Nanobody mutations at the surface of an archaeal PadR family regulator

The nanobody covers a surface of this archaeal PadR family transcriptional regulator made of helices, neighboring strands and loops, where exposed aromatic rings sit close to basic side chains.

Target sequence: MFNEGKEKPLRRLKRKTTVENLWIYILKLLSEKPMYAYQLNRDIRDRFGFEIGSVSAYIVLYKLKNSGYVDIEWRNEGRPRKYYRITGSGRRLLKEGRAYMKKLIKMLE

Starting nanobody: QVQLAETGGGLVQPGGARTLSCAASESINSFLLMGWYRQAPGKPRELVAEIFKNGIKIYGDSLKGRFTISRDNAANTVNLQMNNLAPEDTALYYCNAESVSRNSYSLYWGQGTQVTVSS

The two are predicted to dock like this:
Amino acid sequence: MFNEGKEKPLRRLKRKTTVENLWIYILKLLSEKPMYAYQLNRDIRDRFGFEIGSVSAYIVLYKLKNSGYVDIEWRNEGRPRKYYRITGSGRRLLKEGRAYMKKLIKMLE
Amino acid sequence: QVQLAETGGGLVQPGGARTLSCAASESINSFLLMGWYRQAPGKPRELVAEIFKNGIKIYGDSLKGRFTISRDNAANTVNLQMNNLAPEDTALYYCNAESVSRNSYSLYWGQGTQVTVSS
């Protein structure tokens, strides 16, 4: 049996609040403008400072779409282009997620 | 310039099966993903299935279990097996591919192949 490595508590916190909760960062970016899935990978790295795999953004977007938090906006820019956009339900979820994080920080003060 | 060519469309009876194939002008393994979308008259284009370079598959809502996407590296095609077809599956089926390089993103589409399920 492989022994689970001892990950330092801060590293585990960072992982649990970034890559393992990617949906909130995606909703934040989409709250500003519709985007291609590929743009999310680049913008997450550039804006939030962590890397994700190309497939990870598509998987999370699919889950968000199936739950009604994002939708596909088709644009004809010479050919059909697939943009993801946040929905009203997605904006409400983003607001709730931010409020929850603020609550946690306040409780630790 | 990447070209995608769909084959396998046609008329099918309800409950029937059909396999669509998408041939690409370059290696199917050079794309981030390939997939299938469909569009019925008066409806938006919708995801049917996608297959990523690493083999992960994503299916559109309520299509999982009836439709299967796969790669055929020998034929250089991406195939869509459709089972238990119903009239609501009548649509123009498009192959697509997404290619990503350092500062470039491209989305390619085929011209589509019609699948018609008689009522």
């Amino acid at each position: 049996m492989f022994n689970e490595g001892k990950e330092k508590p801060l590293r585990r916190l960072k992982r649990k609040t970034t890559v393992e909760n990617l949906w909130i960062y995606i909703l934040k970016l989409l709250s500003e403008k519709p985007m291609y899935a590929y743009q999310l990978n680049r913008d997450i790295r550039d804006r939030f400072g962590f890397e994700i795999g190309s497939v990870s953004a598509y998987i999370v977007l699919y889950k968000l779409k199936n739950s009604g938090y994002v939708d596909i906006e088709w644009r004809n820019e010479g050919r059909p282009r697939k943009y993801y956009r946040i929905t009203g339900s997605g904006r409400r979820l983003l607001k709730e997620g931010r409020a929850y994080m603020k609550k946690l920080i306040k409780m630790l003060e | 310039q990447v070209q995608l060519a769909e084959t396998g469309g046609g008329l099918v009876q309800p409950g029937g099966a059909r396999t669509l194939s998408c041939a690409a002008s370059e290696s199917i393994n050079s794309f981030l993903l390939m997939g299938w979308y469909r569009q019925a008259p008066g409806k938006p284009r919708e995801l049917v299935a996608e297959i990523f370079k690493n083999g992960i598959k994503i299916y559109g809502d309520s299509l999982k279990g009836r439709f299967t996407i796969s790669r055929d590296n020998a034929a250089n095609t991406v195939n869509l097996q459709m089972n238990n077809l119903a009239p609501e599956d009548t649509a123009l089926y498009y192959c697509n591919a997404e290619s990503v390089s350092r500062n470039s993103y491209s989305l390619y589409w085929g011209q589509g192949t019609q699948v018609t399920v008689s009522s």

Every structure and effect here is computed, and none has been confirmed by experiment. Residues are numbered sequentially along each chain, not by an antibody scheme. Mutations are always in the binder, and each step is made on, and compared with, the incumbent, the best design so far.

Step 1. Asn54→Met changes a CDR2 residue that only grazes target Val55. We'd expect this variant to bind more weakly than the incumbent, still the starting design. It has no reliable placement on the target, and so slight an original contact does not explain the loss.

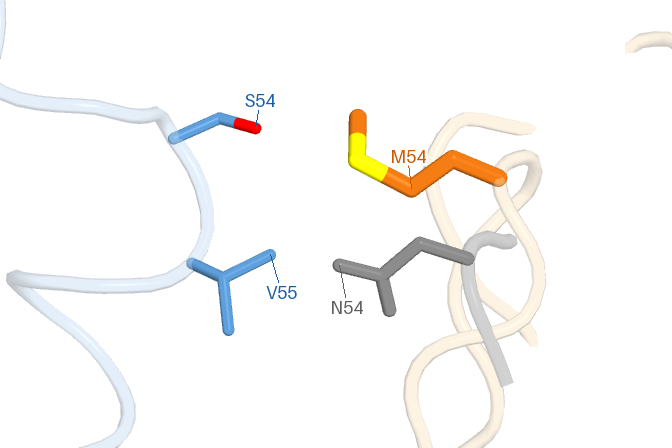
Asn54→Met beside target Ser54 and Val55, with the old side chain gray, the new one orange and target residues blue. These views use one predicted model apiece and draw its polar contacts as dashes; a bond that most other predictions lack is treated as absent in the text.

Step 2. Tyr59→Phe removes a hydroxyl from a CDR2 residue with no consistent target contact. Set against the incumbent, the variant is predicted to be a roughly equivalent binder and is not kept. Phe59 makes a backbone hydrogen bond to target Tyr62, and the hydroxyl appears dispensable.

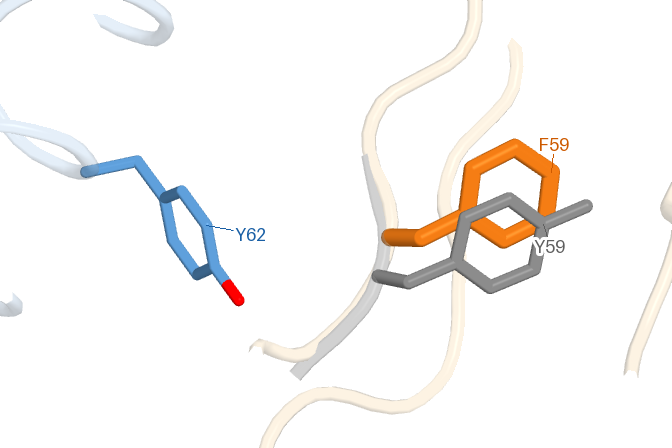
Tyr59→Phe with target Tyr62.

Step 3. Leu107→Asp alters a CDR3 residue that brushes target Pro80, Arg81 and Lys82. The resulting binder is modelled as tighter and becomes the incumbent. Asp107 forms salt bridges with target Arg79 and Arg81, plus a backbone hydrogen bond to Arg79. A carboxylate probably suits this basic patch better than a hydrocarbon, enough to outweigh the loss of binder Glu98's salt bridge with target Lys82.

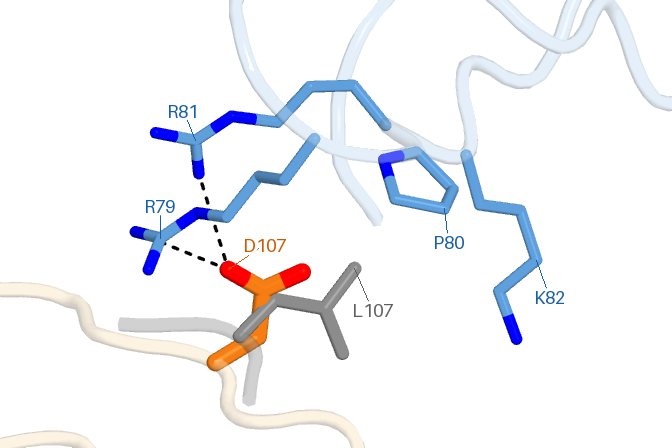
Leu107→Asp with target Arg79, Pro80, Arg81 and Lys82.

Step 4. Tyr105→Glu replaces a CDR3 ring that rests against target Tyr36 and Tyr38. We'd expect binding to be far weaker than the incumbent's. No dependable complex emerges, presumably because a flexible, charged side chain cannot reproduce the packing between rings.

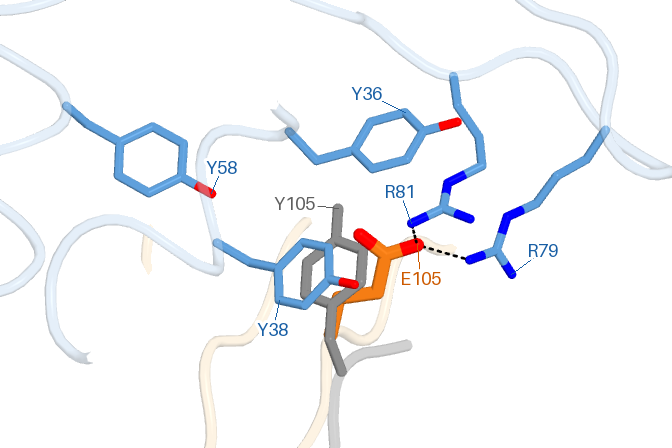
Tyr105→Glu with target Tyr36, Tyr38, Tyr58, Arg79 and Arg81.

Step 5. Glu50→Phe/Val100→Leu/Tyr105→His spans CDR2 and CDR3. Glu50 pairs with target Lys82, Val100 lies against target Tyr38, and Tyr105 meets both Tyr36 and Tyr38. Against the incumbent, the variant is a weaker binder in the prediction. Phe50 trades the salt bridge for packing on target Tyr62, Leu100 keeps Tyr38, and His105 reaches only Tyr38. Elsewhere, binder Glu98 regains target Lys82 and binder Phe52 gains target Ile59, but binder Asp107 loses target Arg81 and binder Arg45 loses contacts with target Trp74 and Pro80. No single mutation can be blamed.

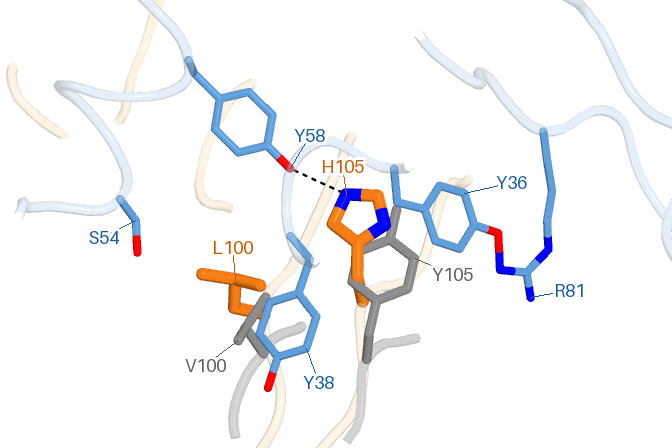
Tyr105→His and Val100→Leu with target Tyr36, Tyr38, Ser54, Tyr58 and Arg81.

Step 6. Tyr105→Lys puts a positive charge in place of the ring touching target Tyr36 and Tyr38. The result is computed to be a much looser binder than the incumbent. Its position on the target is uncertain. Since both charges fare badly, the missing ring is the likelier cause.

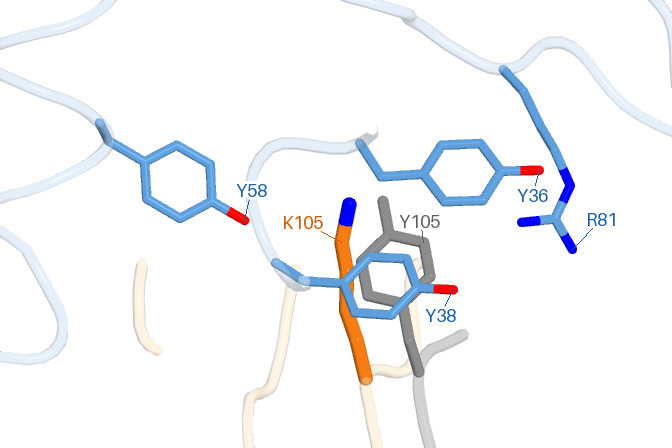
Tyr105→Lys with target Tyr36, Tyr38, Tyr58 and Arg81.

Step 7. Glu98→Met changes a CDR3 residue that both packs against target Tyr58 and hydrogen bonds to it. We'd expect much weaker binding than the incumbent's. The variant finds no convincing orientation. Methionine has similar reach but is a poor hydrogen bond acceptor, which suggests that the carboxylate matters.

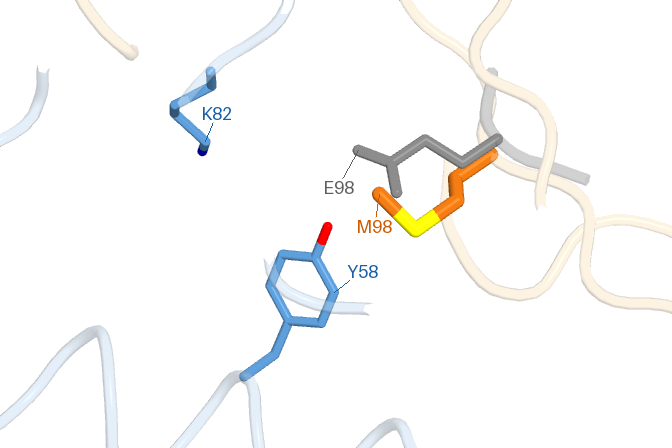
Glu98→Met with target Tyr58 and Lys82.

Step 8. Phe52→Asp replaces the CDR2 ring lying on target Val55 and Tyr58. Set against the incumbent, this is predicted to be a far weaker binder. No trustworthy pose results, and a short, charged side chain probably leaves this hydrophobic helical surface uncovered.

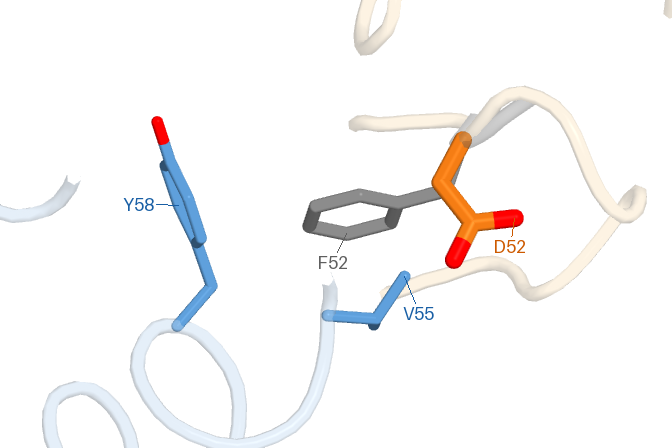
Phe52→Asp, laid onto the earlier design's pose, with target Val55 and Tyr58.

Step 9. Leu32→Val/Ile56→Val/Tyr105→Val shrinks a residue in each CDR. Leu32 sits against target Ser54 and Tyr58, Ile56 skims target Val55 and Ile59, and Tyr105 covers target Tyr36 and Tyr38. The resulting binder is modelled as far looser than the incumbent, with no settled binding mode. Losing the ring at 105 could account for this, so we learn little about the other two positions.

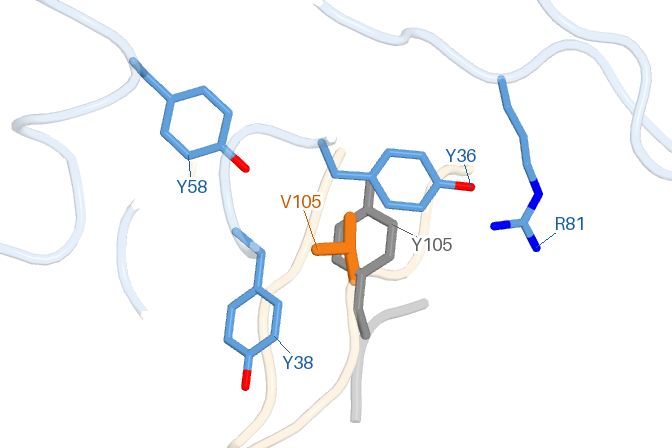
Tyr105→Val with target Tyr36, Tyr38, Tyr58 and Arg81.

Step 10. Phe52→Trp enlarges the ring that contacts target Val55 and Tyr58. We'd expect binding to fall far below the incumbent's. The complex is not reliably placed. Taken with the aspartate, this suggests a site that selects for size and shape as well as hydrophobicity.

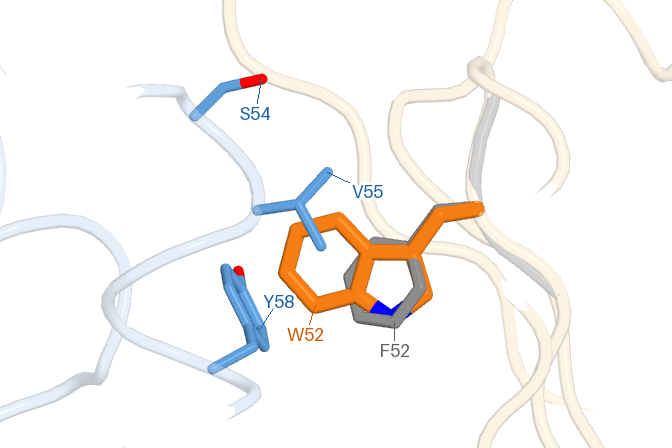
Phe52→Trp, laid onto the earlier design's pose, with target Ser54, Val55 and Tyr58.

Step 11. Leu32→Ala/Phe52→His/Tyr105→Gly alters three packing residues, which respectively touch target Ser54 and Tyr58, Val55 and Tyr58, and Tyr36 and Tyr38. Compared with the incumbent, the variant is a much weaker predicted binder. It lacks a credible pose, plausibly because so much nonpolar surface goes at once, though the individual costs cannot be separated.

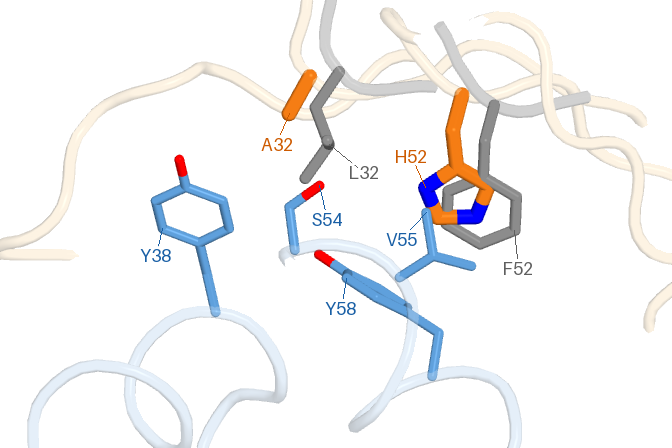
Phe52→His and Leu32→Ala with target Tyr38, Ser54, Val55 and Tyr58.

Step 12. Tyr105→Asp swaps the ring against target Tyr36 and Tyr38 for a short carboxylate. The resulting binder is computed to be far looser than the incumbent. Its placement is unresolved. The side chain that helps at 107 apparently cannot stand in for aromatic packing just two residues away.

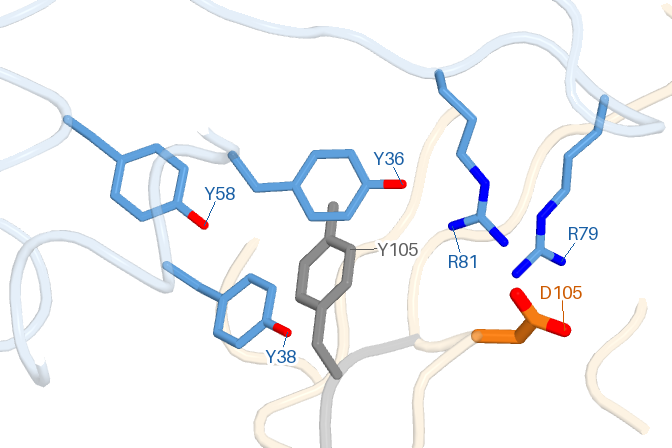
Tyr105→Asp, laid onto the earlier design's pose, with target Tyr36, Tyr38, Tyr58, Arg79 and Arg81.

Step 13. Ile58→Leu moves a methyl branch in a CDR2 residue packed against target Ile59 and Tyr62. We'd expect far stronger binding, and this variant takes over as incumbent. Leu58 touches the same two residues, so the contacts do not explain the gain. Branching farther from the backbone may simply fit this helix better.

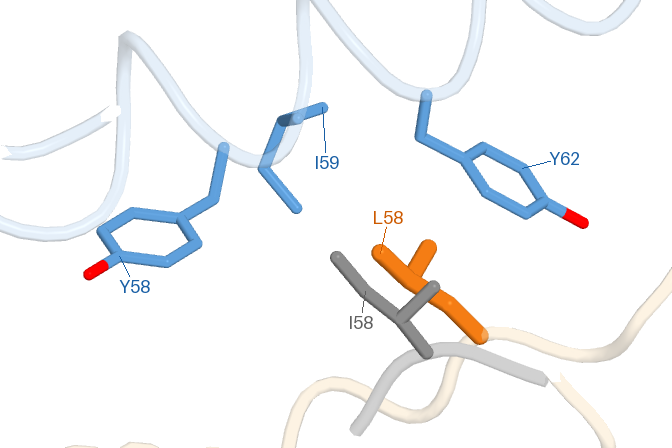
Ile58→Leu with target Tyr58, Ile59 and Tyr62.

Step 14. Lys53→His/Val100→Ala/Tyr105→Phe combines one CDR2 and two CDR3 mutations. Lys53 has no persistent contact, Val100 touches target Tyr38, and Tyr105 touches Tyr36 and Tyr38. Set against the incumbent, the variant is predicted to be a stronger binder, and all three mutations carry forward. His53 hydrogen bonds to target Ser54 and packs on Val55, Ala100 retains Tyr38, and Phe105 adds target Arg81 to both tyrosines. Binder Ser101 gains a backbone hydrogen bond to target Tyr38, and binder Arg102 a salt bridge with target Glu51. Smaller side chains may let CDR3 settle closer, but the credit belongs to the set.

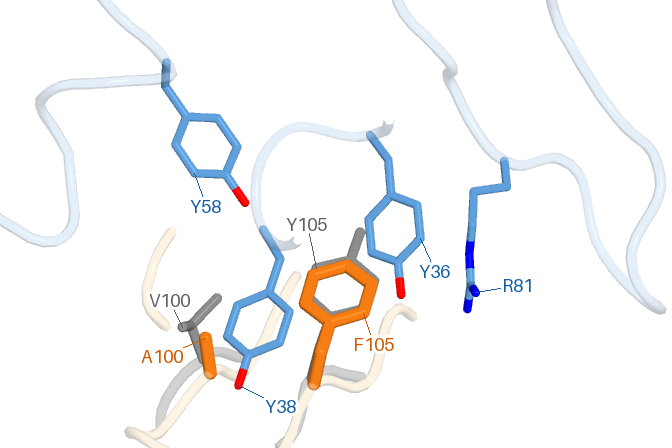
Tyr105→Phe and Val100→Ala with target Tyr36, Tyr38, Tyr58 and Arg81.

Step 15. Ile56→Leu reshapes a CDR2 residue in glancing contact with target Val55 and Ile59. The result is modelled as about as tight a binder as the incumbent, which stays. Leu56 now packs on target Ile59 while binder Leu58 loses that contact, so the two may cancel. An added backbone hydrogen bond between binder Asn103 and target Tyr38 brings no evident net benefit.

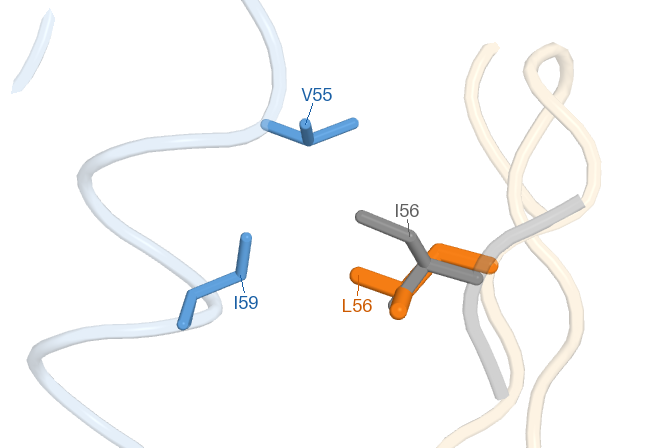
Ile56→Leu with target Val55 and Ile59.

Step 16. Tyr59→Leu changes a residue that by now makes a backbone hydrogen bond to target Tyr62. We'd expect binding on par with the incumbent's, and the mutation is not kept. The bond survives, although binder His53 and Leu58 lose their packing on target Val55 and Ile59, respectively. As with phenylalanine, the side chain here seems to matter little.

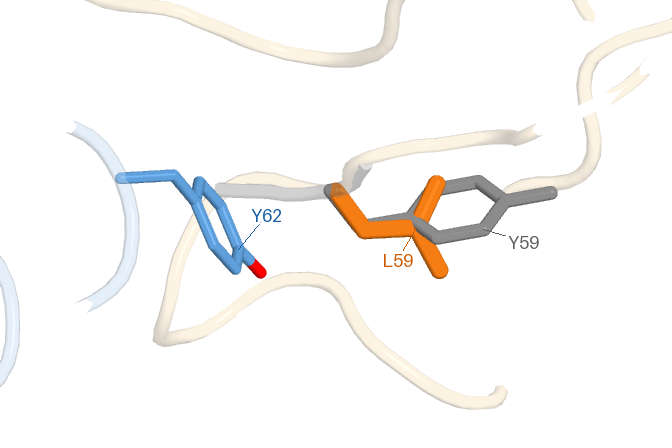
Tyr59→Leu with target Tyr62.

Step 17. Leu58→Ile/Ala100→Val/Phe105→Tyr restores three starting residues. Leu58 contacts target Ile59 and Tyr62, Ala100 target Tyr38, and Phe105 target Tyr36, Tyr38 and Arg81. Against the incumbent, the variant is predicted to be a far weaker binder. Ile58 and Val100 keep the same partners, but Tyr105 loses Arg81, and the Ser101 and Arg102 bonds from step 14 disappear. Binder Glu50 regains target Lys82, binder Asp107 regains its backbone bond to target Arg79, and binder Arg102 no longer sits near the like-charged target Arg45, yet these do not compensate. His53 and Asp107 apparently cannot sustain the gains without the reverted set.

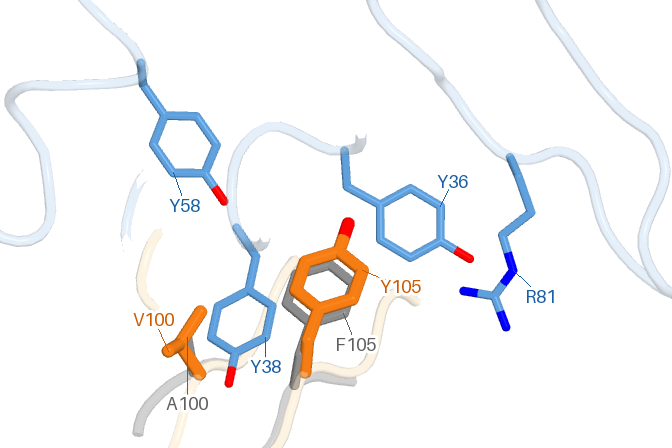
Phe105→Tyr and Ala100→Val with target Tyr36, Tyr38, Tyr58 and Arg81.

The best design is that of step 14, carrying Lys53→His/Ile58→Leu/Val100→Ala/Tyr105→Phe/Leu107→Asp. It has a confidently modelled interface and is predicted to bind far more strongly than the starting nanobody.

Final sequence: QVQLAETGGGLVQPGGARTLSCAASESINSFLLMGWYRQAPGKPRELVAEIFHNGIKLYGDSLKGRFTISRDNAANTVNLQMNNLAPEDTALYYCNAESASRNSFSDYWGQGTQVTVSS

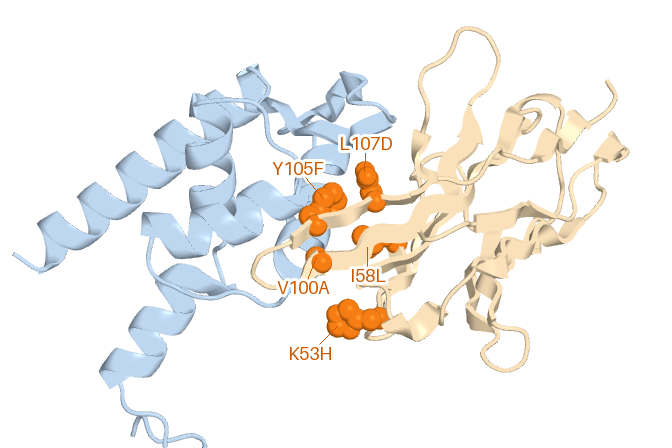
The whole final complex, with the target pale blue, the binder pale orange and side chains that differ from the start as orange spheres.

The predictions favor closely fitted hydrophobic side chains along the target helix, with phenylalanine at binder 52 against Val55 and Tyr58, and leucine at binder 58 against Ile59 and Tyr62. They also favor glutamate at binder 98 to hydrogen bond with target Tyr58, aspartate at 107 facing target Arg79 and Arg81, and a phenyl-type ring at 105 against target Tyr36 and Tyr38. Phe105, Ala100 and His53 are supported only as a group. Binder framework residues Tyr37, Arg45 and Trp109 cover target Trp74 but remain untested, while binder positions 56 and 59 tolerate the hydrophobic swaps tried singly. The predictions argue against charged residues at 105, aspartate or the bulkier tryptophan at 52, and methionine at 54 or 98.